Minibinder variants against Stage V sporulation protein S

The target is Stage V sporulation protein S from the Terrabacteria group.

Target sequence: MASNLSHSTPATRAVGAHSADVVERQSAEVLKVSTRSRPSAVAGAIAGVIRDSGVAEVQSIGAGATNQTIKAVAIARSYLSEEGIDIVCTPSFIDVAIDDEERTAIRLLVERR

Starting binder: QNPFRLIDTLFRELARDPRKNRRRYRAFYAFVRRERRRPGATSRTVLRAFARRNRSAFDDITVVAEDAFIATRSPELGELVRLLLQI

Folding the sequences together gives this model.
């Protein structure tokens, strides 16, 4: 897949007002996990996203769902290590809209390193 | 190619226990029949619309797909689970 608009600009797109400098941040695919989610199935989804783009966002609300996300990341790490892919995750709080109400969620940003 | 491929995959899993699932998911089947006739409809748009209409039933369906993926490790079921988790 040729992305030729990045030809003369360094990979970092450091300068100018042309479209390369207004590089749209690569949006992470978002996976929403609940307390009912099966960690092994979520791990498969995480691994798939990481293989495709190198970055996944996992969202959970509440202790039960968050537990499932951490288990899923651990399992995904095991899957991906067999392929030579290493991952890390960064947790943070975010507010998400659920049925027109704002709820606090845990965001795990999972990235290939 | 087939914009409803993943819904078709889901239907195959539900059909594995047709006596239980035909009755339990009748509303879902009817909803899908209506929604797939809409211009531009895909598995994603139909499933997202269903989740908005009946989140509880959507979550039940997600667990069915997750359990099926775990049991088989089918790449197609993995793709379905990934879609369902995005919604």
């Amino acid at each position: 897949m040729a992305s030729n608009l990045s030809h003369s600009t360094p990979a970092t797109r450091a300068v100018g007002a042309h479209s390369a400098d207004v590089v749209e941040r690569q949006s992470a695919e978002v996976l929403k996990v609940s307390t009912r989610s099966r960690p092994s199935a979520v791990a498969g989804a995480i691994a798939g996203v990481i293989r495709d783009s190198g970055v996944a966002e996992v969202q959970s609300i509440g202790a039960g769902a968050t537990n499932q996300t951490i288990k899923a990341v651990a399992i995904a790490r095991s899957y991906l290590s067999e392929e030579g892919i290493d991952i890390v995750c960064t947790p943070s709080f975010i507010d998400v809209a659920i049925d027109d109400e704002e709820r606090t969620a845990i965001r795990l940003l999972v990235e290939r390193r | 190619q087939n914009p409803f491929r993943l819904i078709d995959t889901l239907f195959r899993e539900l059909a594995r226990d047709p006596r239980k699932n035909r009755r339990r998911y009748r509303a879902f089947y009817a909803f899908v029949r209506r929604e797939r006739r809409r211009p531009g409809a895909t598995s994603r748009t139909v499933l997202r619309a269903f989740a908005r209409r009946n989140r509880s039933a959507f979550d039940d369906i997600t667990v069915v797909a997750e359990d099926a993926f775990i049991a088989t490790r089918s790449p197609e079921l993995g793709e379905l689970v990934r879609l369902l988790l995005q919604i």

All structures and binding calls here come from prediction rather than measurement.

Round 1 makes V81K, which leaves the binder's predicted hold far looser than that of the starting design, the first incumbent. Val81, in binder helix 6, rests against target Ala41, whereas the lysine variant has no reliable placement. A long, charged side chain probably suits this small nonpolar surface poorly.

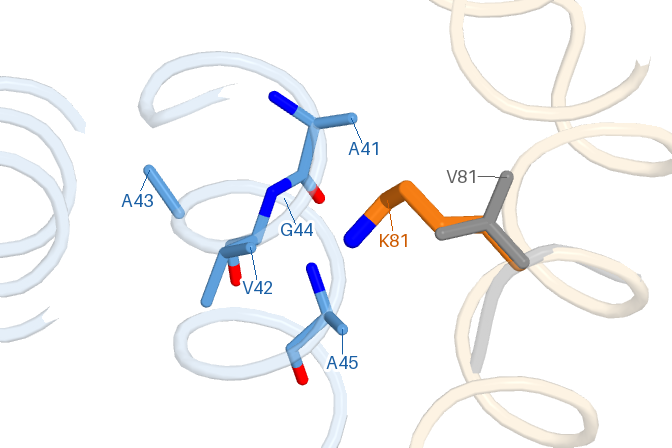
V81K overlaid on the earlier pose near target Ala41, Val42 and Ala45, with the old side chain gray, the new one orange and target residues blue. Dashes in these pictures mark polar contacts in a single prediction; some don't hold up in repeat predictions, and the text doesn't count them.

Round 2 is L85I, and the computed call is far worse. Leu85, in binder helix 6, sits against target Leu31 and Val42 and forms a backbone-to-backbone hydrogen bond with target Lys32. With isoleucine the binding mode becomes uncertain, suggesting that shape matters here as well as hydrophobicity.

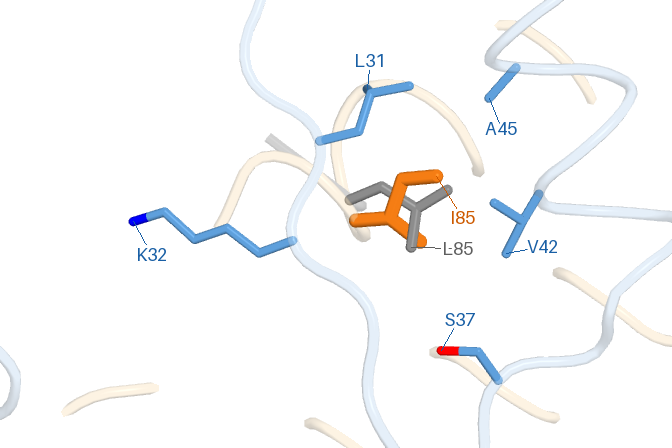
L85I beside target Leu31, Lys32 and Val42.

In round 3, the R82F variant's modelled grip is far looser than before. From binder helix 6, Arg82 forms salt bridges with target Glu29 and Asp52, hydrogen bonds to the Gly48 backbone and lies along Glu29, Ala45 and Val49. Phenylalanine meets target Glu29, Leu31 and Val49 but cannot make those polar bonds, the likely cause of the drop. Binder Val81 and Gln86 also lose packing.

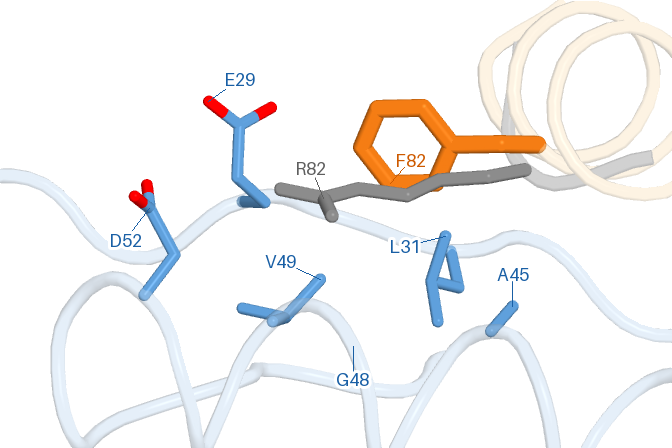
R82F among target Glu29, Leu31, Val49 and Asp52.

Introduced in round 4, E66F severely impairs predicted binding. Glu66, in binder helix 5, hydrogen bonds to the backbone of target Arg38 and fits against Arg38 and Ala41. The variant cannot be placed with confidence, plausibly because the ring adds bulk and cannot accept that bond.

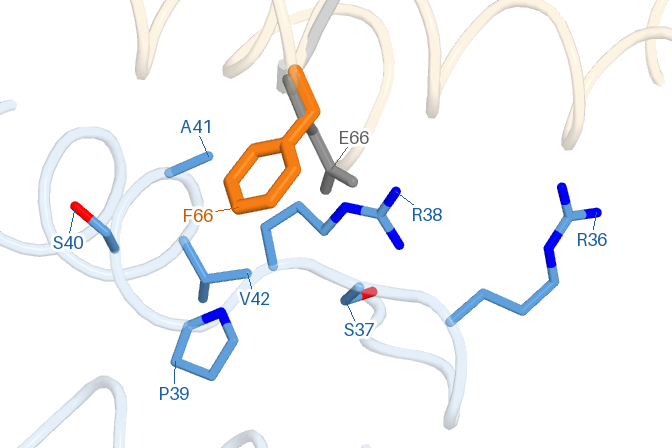
E66F overlaid on the earlier pose near target Arg38 and Ala41.

In round 5, L85M leaves the predicted hold much looser than the incumbent's. Methionine keeps leucine's contacts with target Leu31, Val42 and Lys32, while binder Arg82 loses touch with target Ala45. So modest a change in contacts does not explain so large a drop.

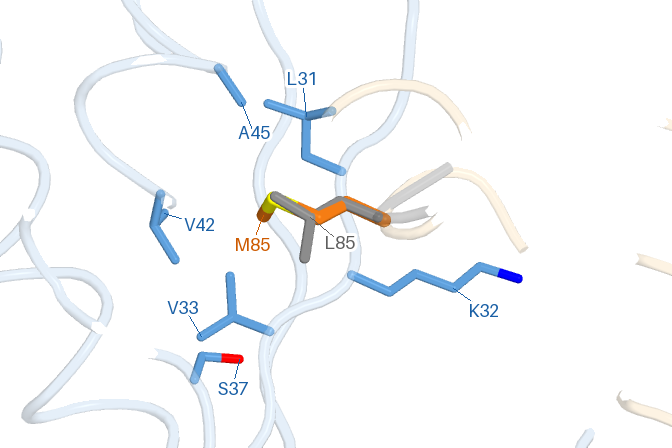
L85M beside target Leu31, Lys32, Val42 and Ala45.

Round 6 tries L85G, and the modelled call is far worse. Glycine removes the side chain that meets target Leu31 and Val42, and no dependable complex emerges. Lost hydrophobic packing is a likely reason, perhaps along with a less stable helix.

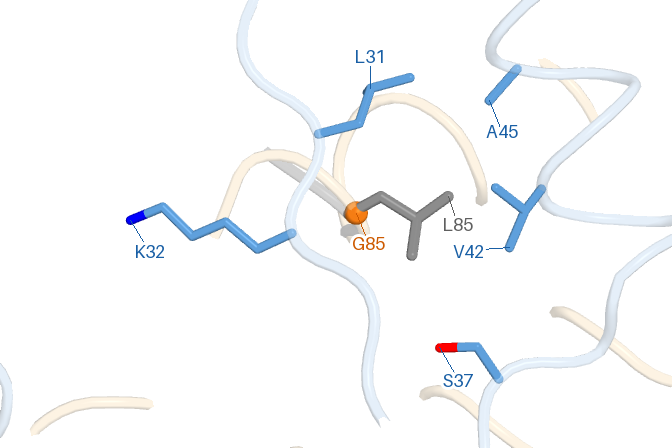
L85G overlaid on the earlier pose near target Leu31 and Val42.

In round 7, the D67A variant's expected grip is much looser. Asp67, in binder helix 5, forms a salt bridge with target Arg38, while alanine makes no lasting contact. The binder shifts, and its Glu66 and Val81 lose their packing against target Arg38 and Ala41, respectively. The charge pair seems to help position the helix.

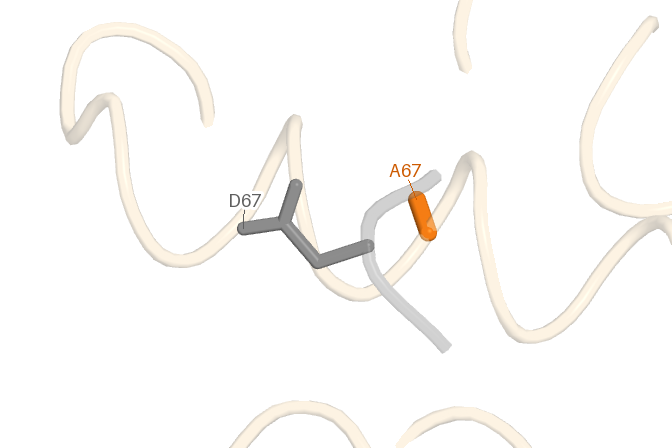
D67A with the old binder overlaid on the new pose and no target residue near enough to draw.

When introduced in round 8, D59E improves predicted binding, and the variant becomes the incumbent. Asp59, in binder helix 5, only grazes target Arg36. The longer glutamate brushes both Ser34 and Arg36, while binder Arg82 loses its packing against target Ala45. Extra reach toward a positive charge may help, but these faint contacts do not establish the cause.

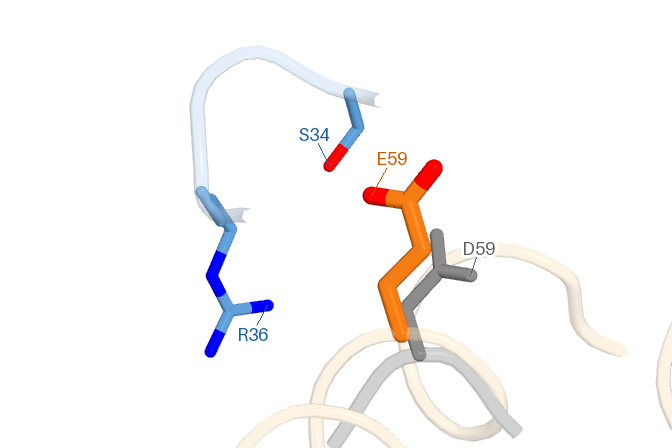
D59E near target Ser34 and Arg36.

In round 9, Q86F leaves the computed hold about as it was and is not kept. Gln86, in binder helix 6, lies against target Glu29 and hydrogen bonds to it. Phenylalanine only skims the target from Glu29 to Lys32, so that bond appears dispensable.

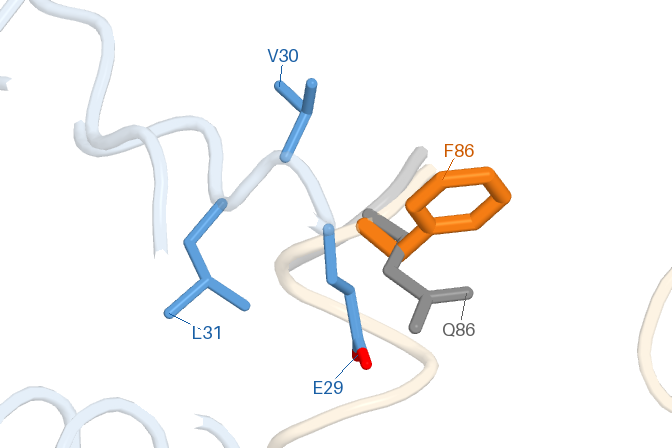
Q86F beside target Glu29, Val30 and Leu31.

Round 10 is F69S, and the predicted call is better, so it joins D59E in the incumbent. Phe69, in binder helix 5, leans on target Ala41. Serine has no persistent target contact, and binder Arg73 loses its hydrogen bond to target Ser40. These losses do not explain the gain, though less bulk might let the helix settle more comfortably.

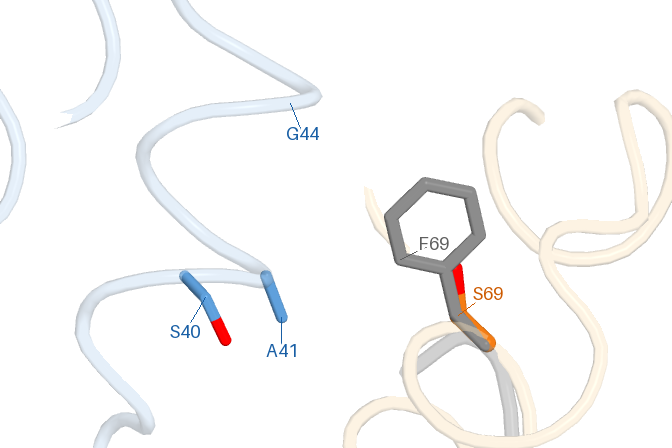
F69S near target Ser40, Ala41 and Gly44.

In round 11, the E66D variant's predicted grip is far looser than before. Aspartate keeps the charge but is one carbon shorter, and the binder's position becomes uncertain. Glutamate's length is probably needed to reach the backbone of target Arg38.

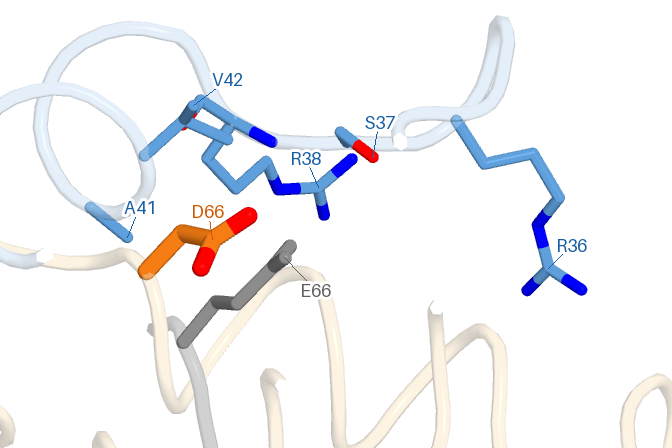
E66D overlaid on the earlier pose near target Arg38 and Ala41.

Introduced in round 12, T9L has essentially no effect on modelled binding and is set aside. Neither threonine nor the more hydrophobic leucine makes a steady target contact from this spot in binder helix 1.

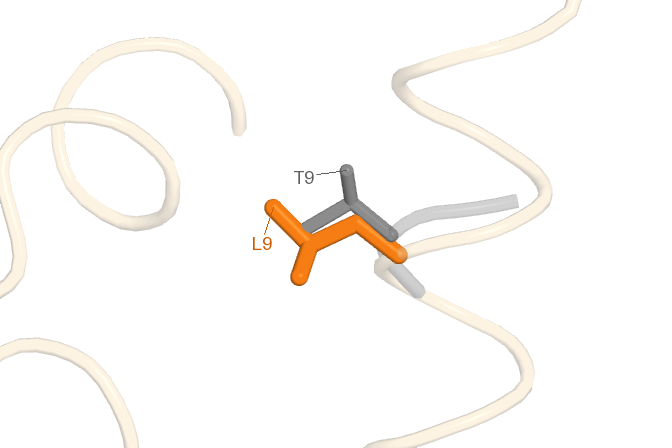
T9L, with no target residue close enough to show.

In round 13, I70Y leaves the expected hold far looser than the incumbent's. Ile70, in binder helix 5, nestles against target Arg38, Ser40 and Ala41. Tyrosine yields no trustworthy arrangement, perhaps because its large ring cannot fit where the compact aliphatic side chain does.

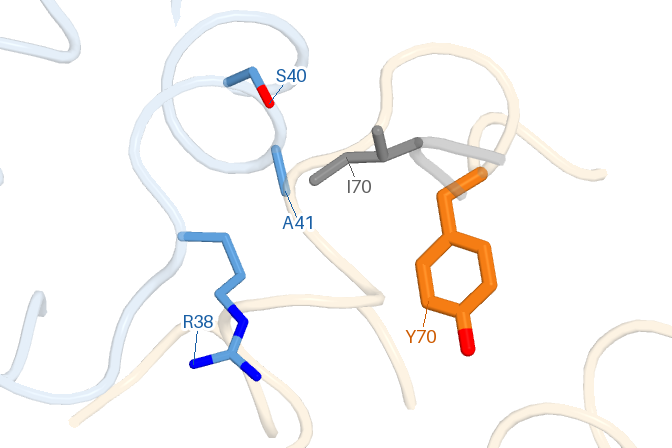
I70Y overlaid on the earlier pose near target Arg38, Ser40 and Ala41.

Round 14 tries E66Y, and the computed call is far worse. Tyrosine lies against target Ser37, Arg38 and Ala41 but lacks glutamate's hydrogen bond to the Arg38 backbone. Packing apparently cannot stand in for a well-placed acceptor.

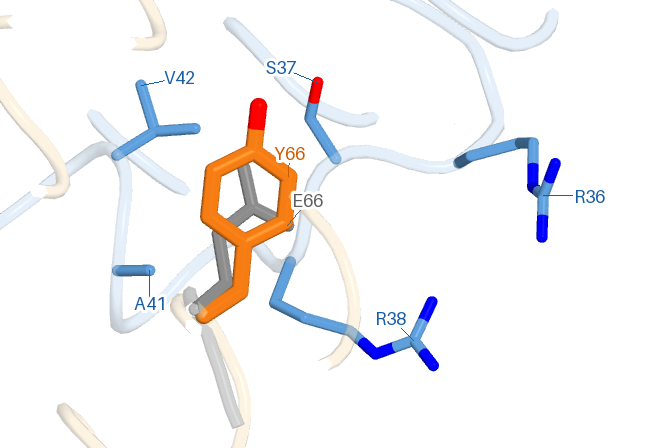
E66Y beside target Ser37, Arg38 and Ala41.

Round 15 repeats R82F on the current incumbent, and the predicted grip is again far looser. The mutation removes the salt bridges to target Glu29 and Asp52, and this time no reliable complex is found. The two retained mutations do not appear to reduce the need for arginine.

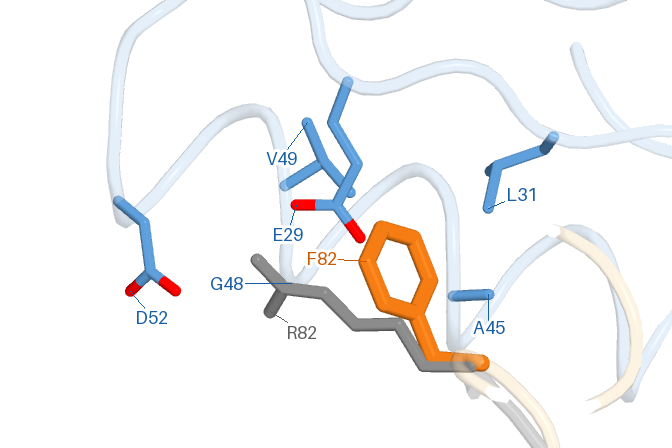
R82F overlaid on the earlier pose near target Glu29, Val49 and Asp52.

When introduced in round 16, Q1S has no appreciable effect on predicted binding, and the incumbent stands. The position is in the binder's N-terminal loop, where neither polar side chain consistently touches the target.

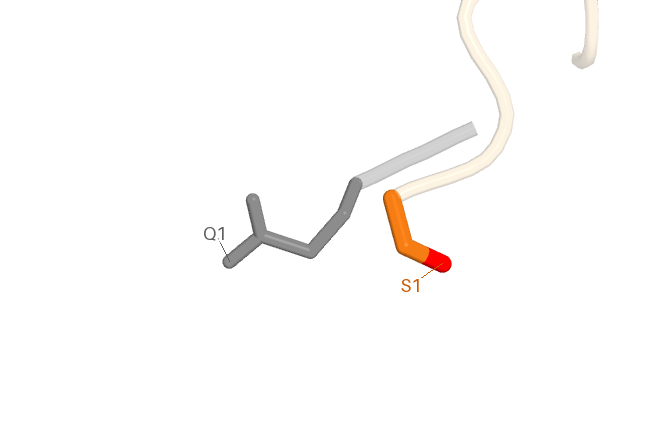
Q1S, with no target residue within drawing range.

In round 17, Y29F leaves the modelled hold roughly unchanged and is not carried forward. It removes a hydroxyl in binder helix 3, and neither ring has a stable contact with the target.

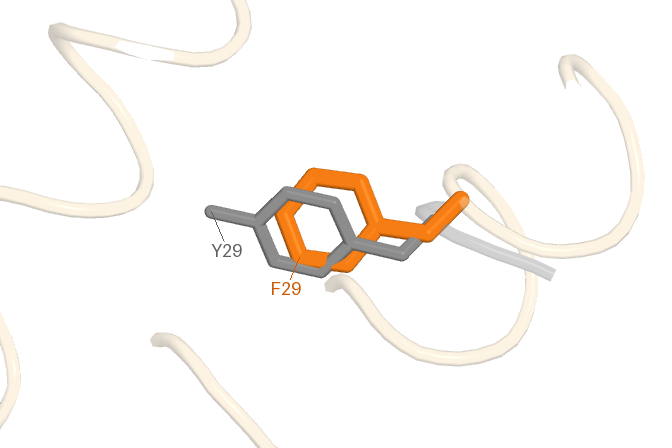
Y29F, with no target residue near enough to appear.

Round 18 is R82H, and the predicted call is far worse. The variant has no well-defined place on the target. Histidine is shorter than arginine and mostly neutral, so it probably cannot bridge target Glu29 and Asp52.

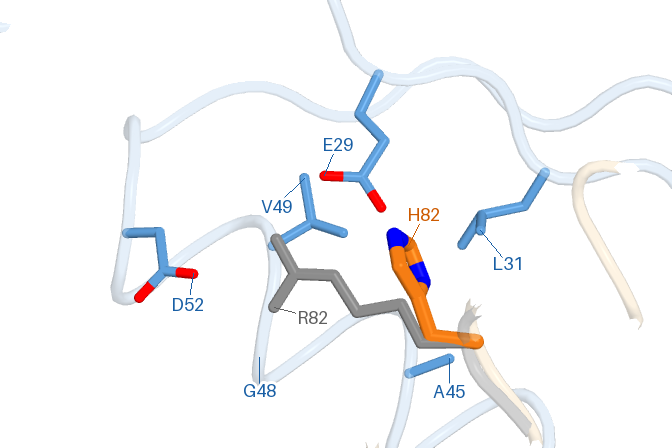
R82H overlaid on the earlier pose near target Glu29 and Asp52.

In round 19, the R82I variant's computed grip is much looser than before, and its placement is uncertain. Isoleucine could in principle pack against target Val49 as arginine does, but it offers no charge to Glu29 or Asp52, which likely accounts for the loss.

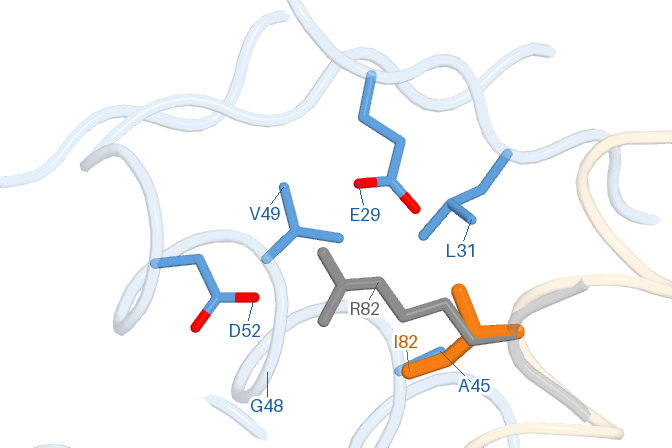
R82I overlaid on the earlier pose near target Glu29, Val49 and Asp52.

The best design carries D59E and F69S and is predicted to bind far better than the start.

Final binder: QNPFRLIDTLFRELARDPRKNRRRYRAFYAFVRRERRRPGATSRTVLRAFARRNRSAFEDITVVAEDASIATRSPELGELVRLLLQI

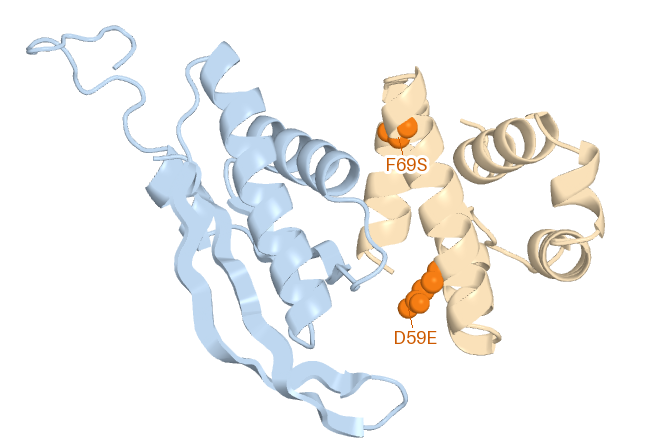
The final complex, with the target pale blue, the binder pale orange and the side chains changed by D59E and F69S as orange spheres.

The predictions favor a binder that matches two oppositely charged parts of this target. Binder helix 5 faces the basic loop, where its Asp60 and Val63 engage target Arg36, although neither is varied here. The same helix appears to need an acid at 67 to pair with target Arg38, glutamate at 66 to reach that residue's backbone, and a compact hydrophobic side chain such as isoleucine at 70. Glutamate is favored over aspartate at 59, and serine over phenylalanine at 69, for reasons the contacts leave open.

In binder helix 6, the predictions favor arginine at 82 to span target Glu29 and Asp52, and leucine at 85 against target Leu31 and Val42. Binder position 86 tolerates phenylalanine, and the mutations at 1, 9 and 29 make little difference. The predictions argue against aromatic rings at binder positions 66, 70 and 82, lysine at 81, and loss of charge at 67 or 82. Even conservative swaps, such as aspartate at 66 or isoleucine and methionine at 85, are expected to weaken binding greatly.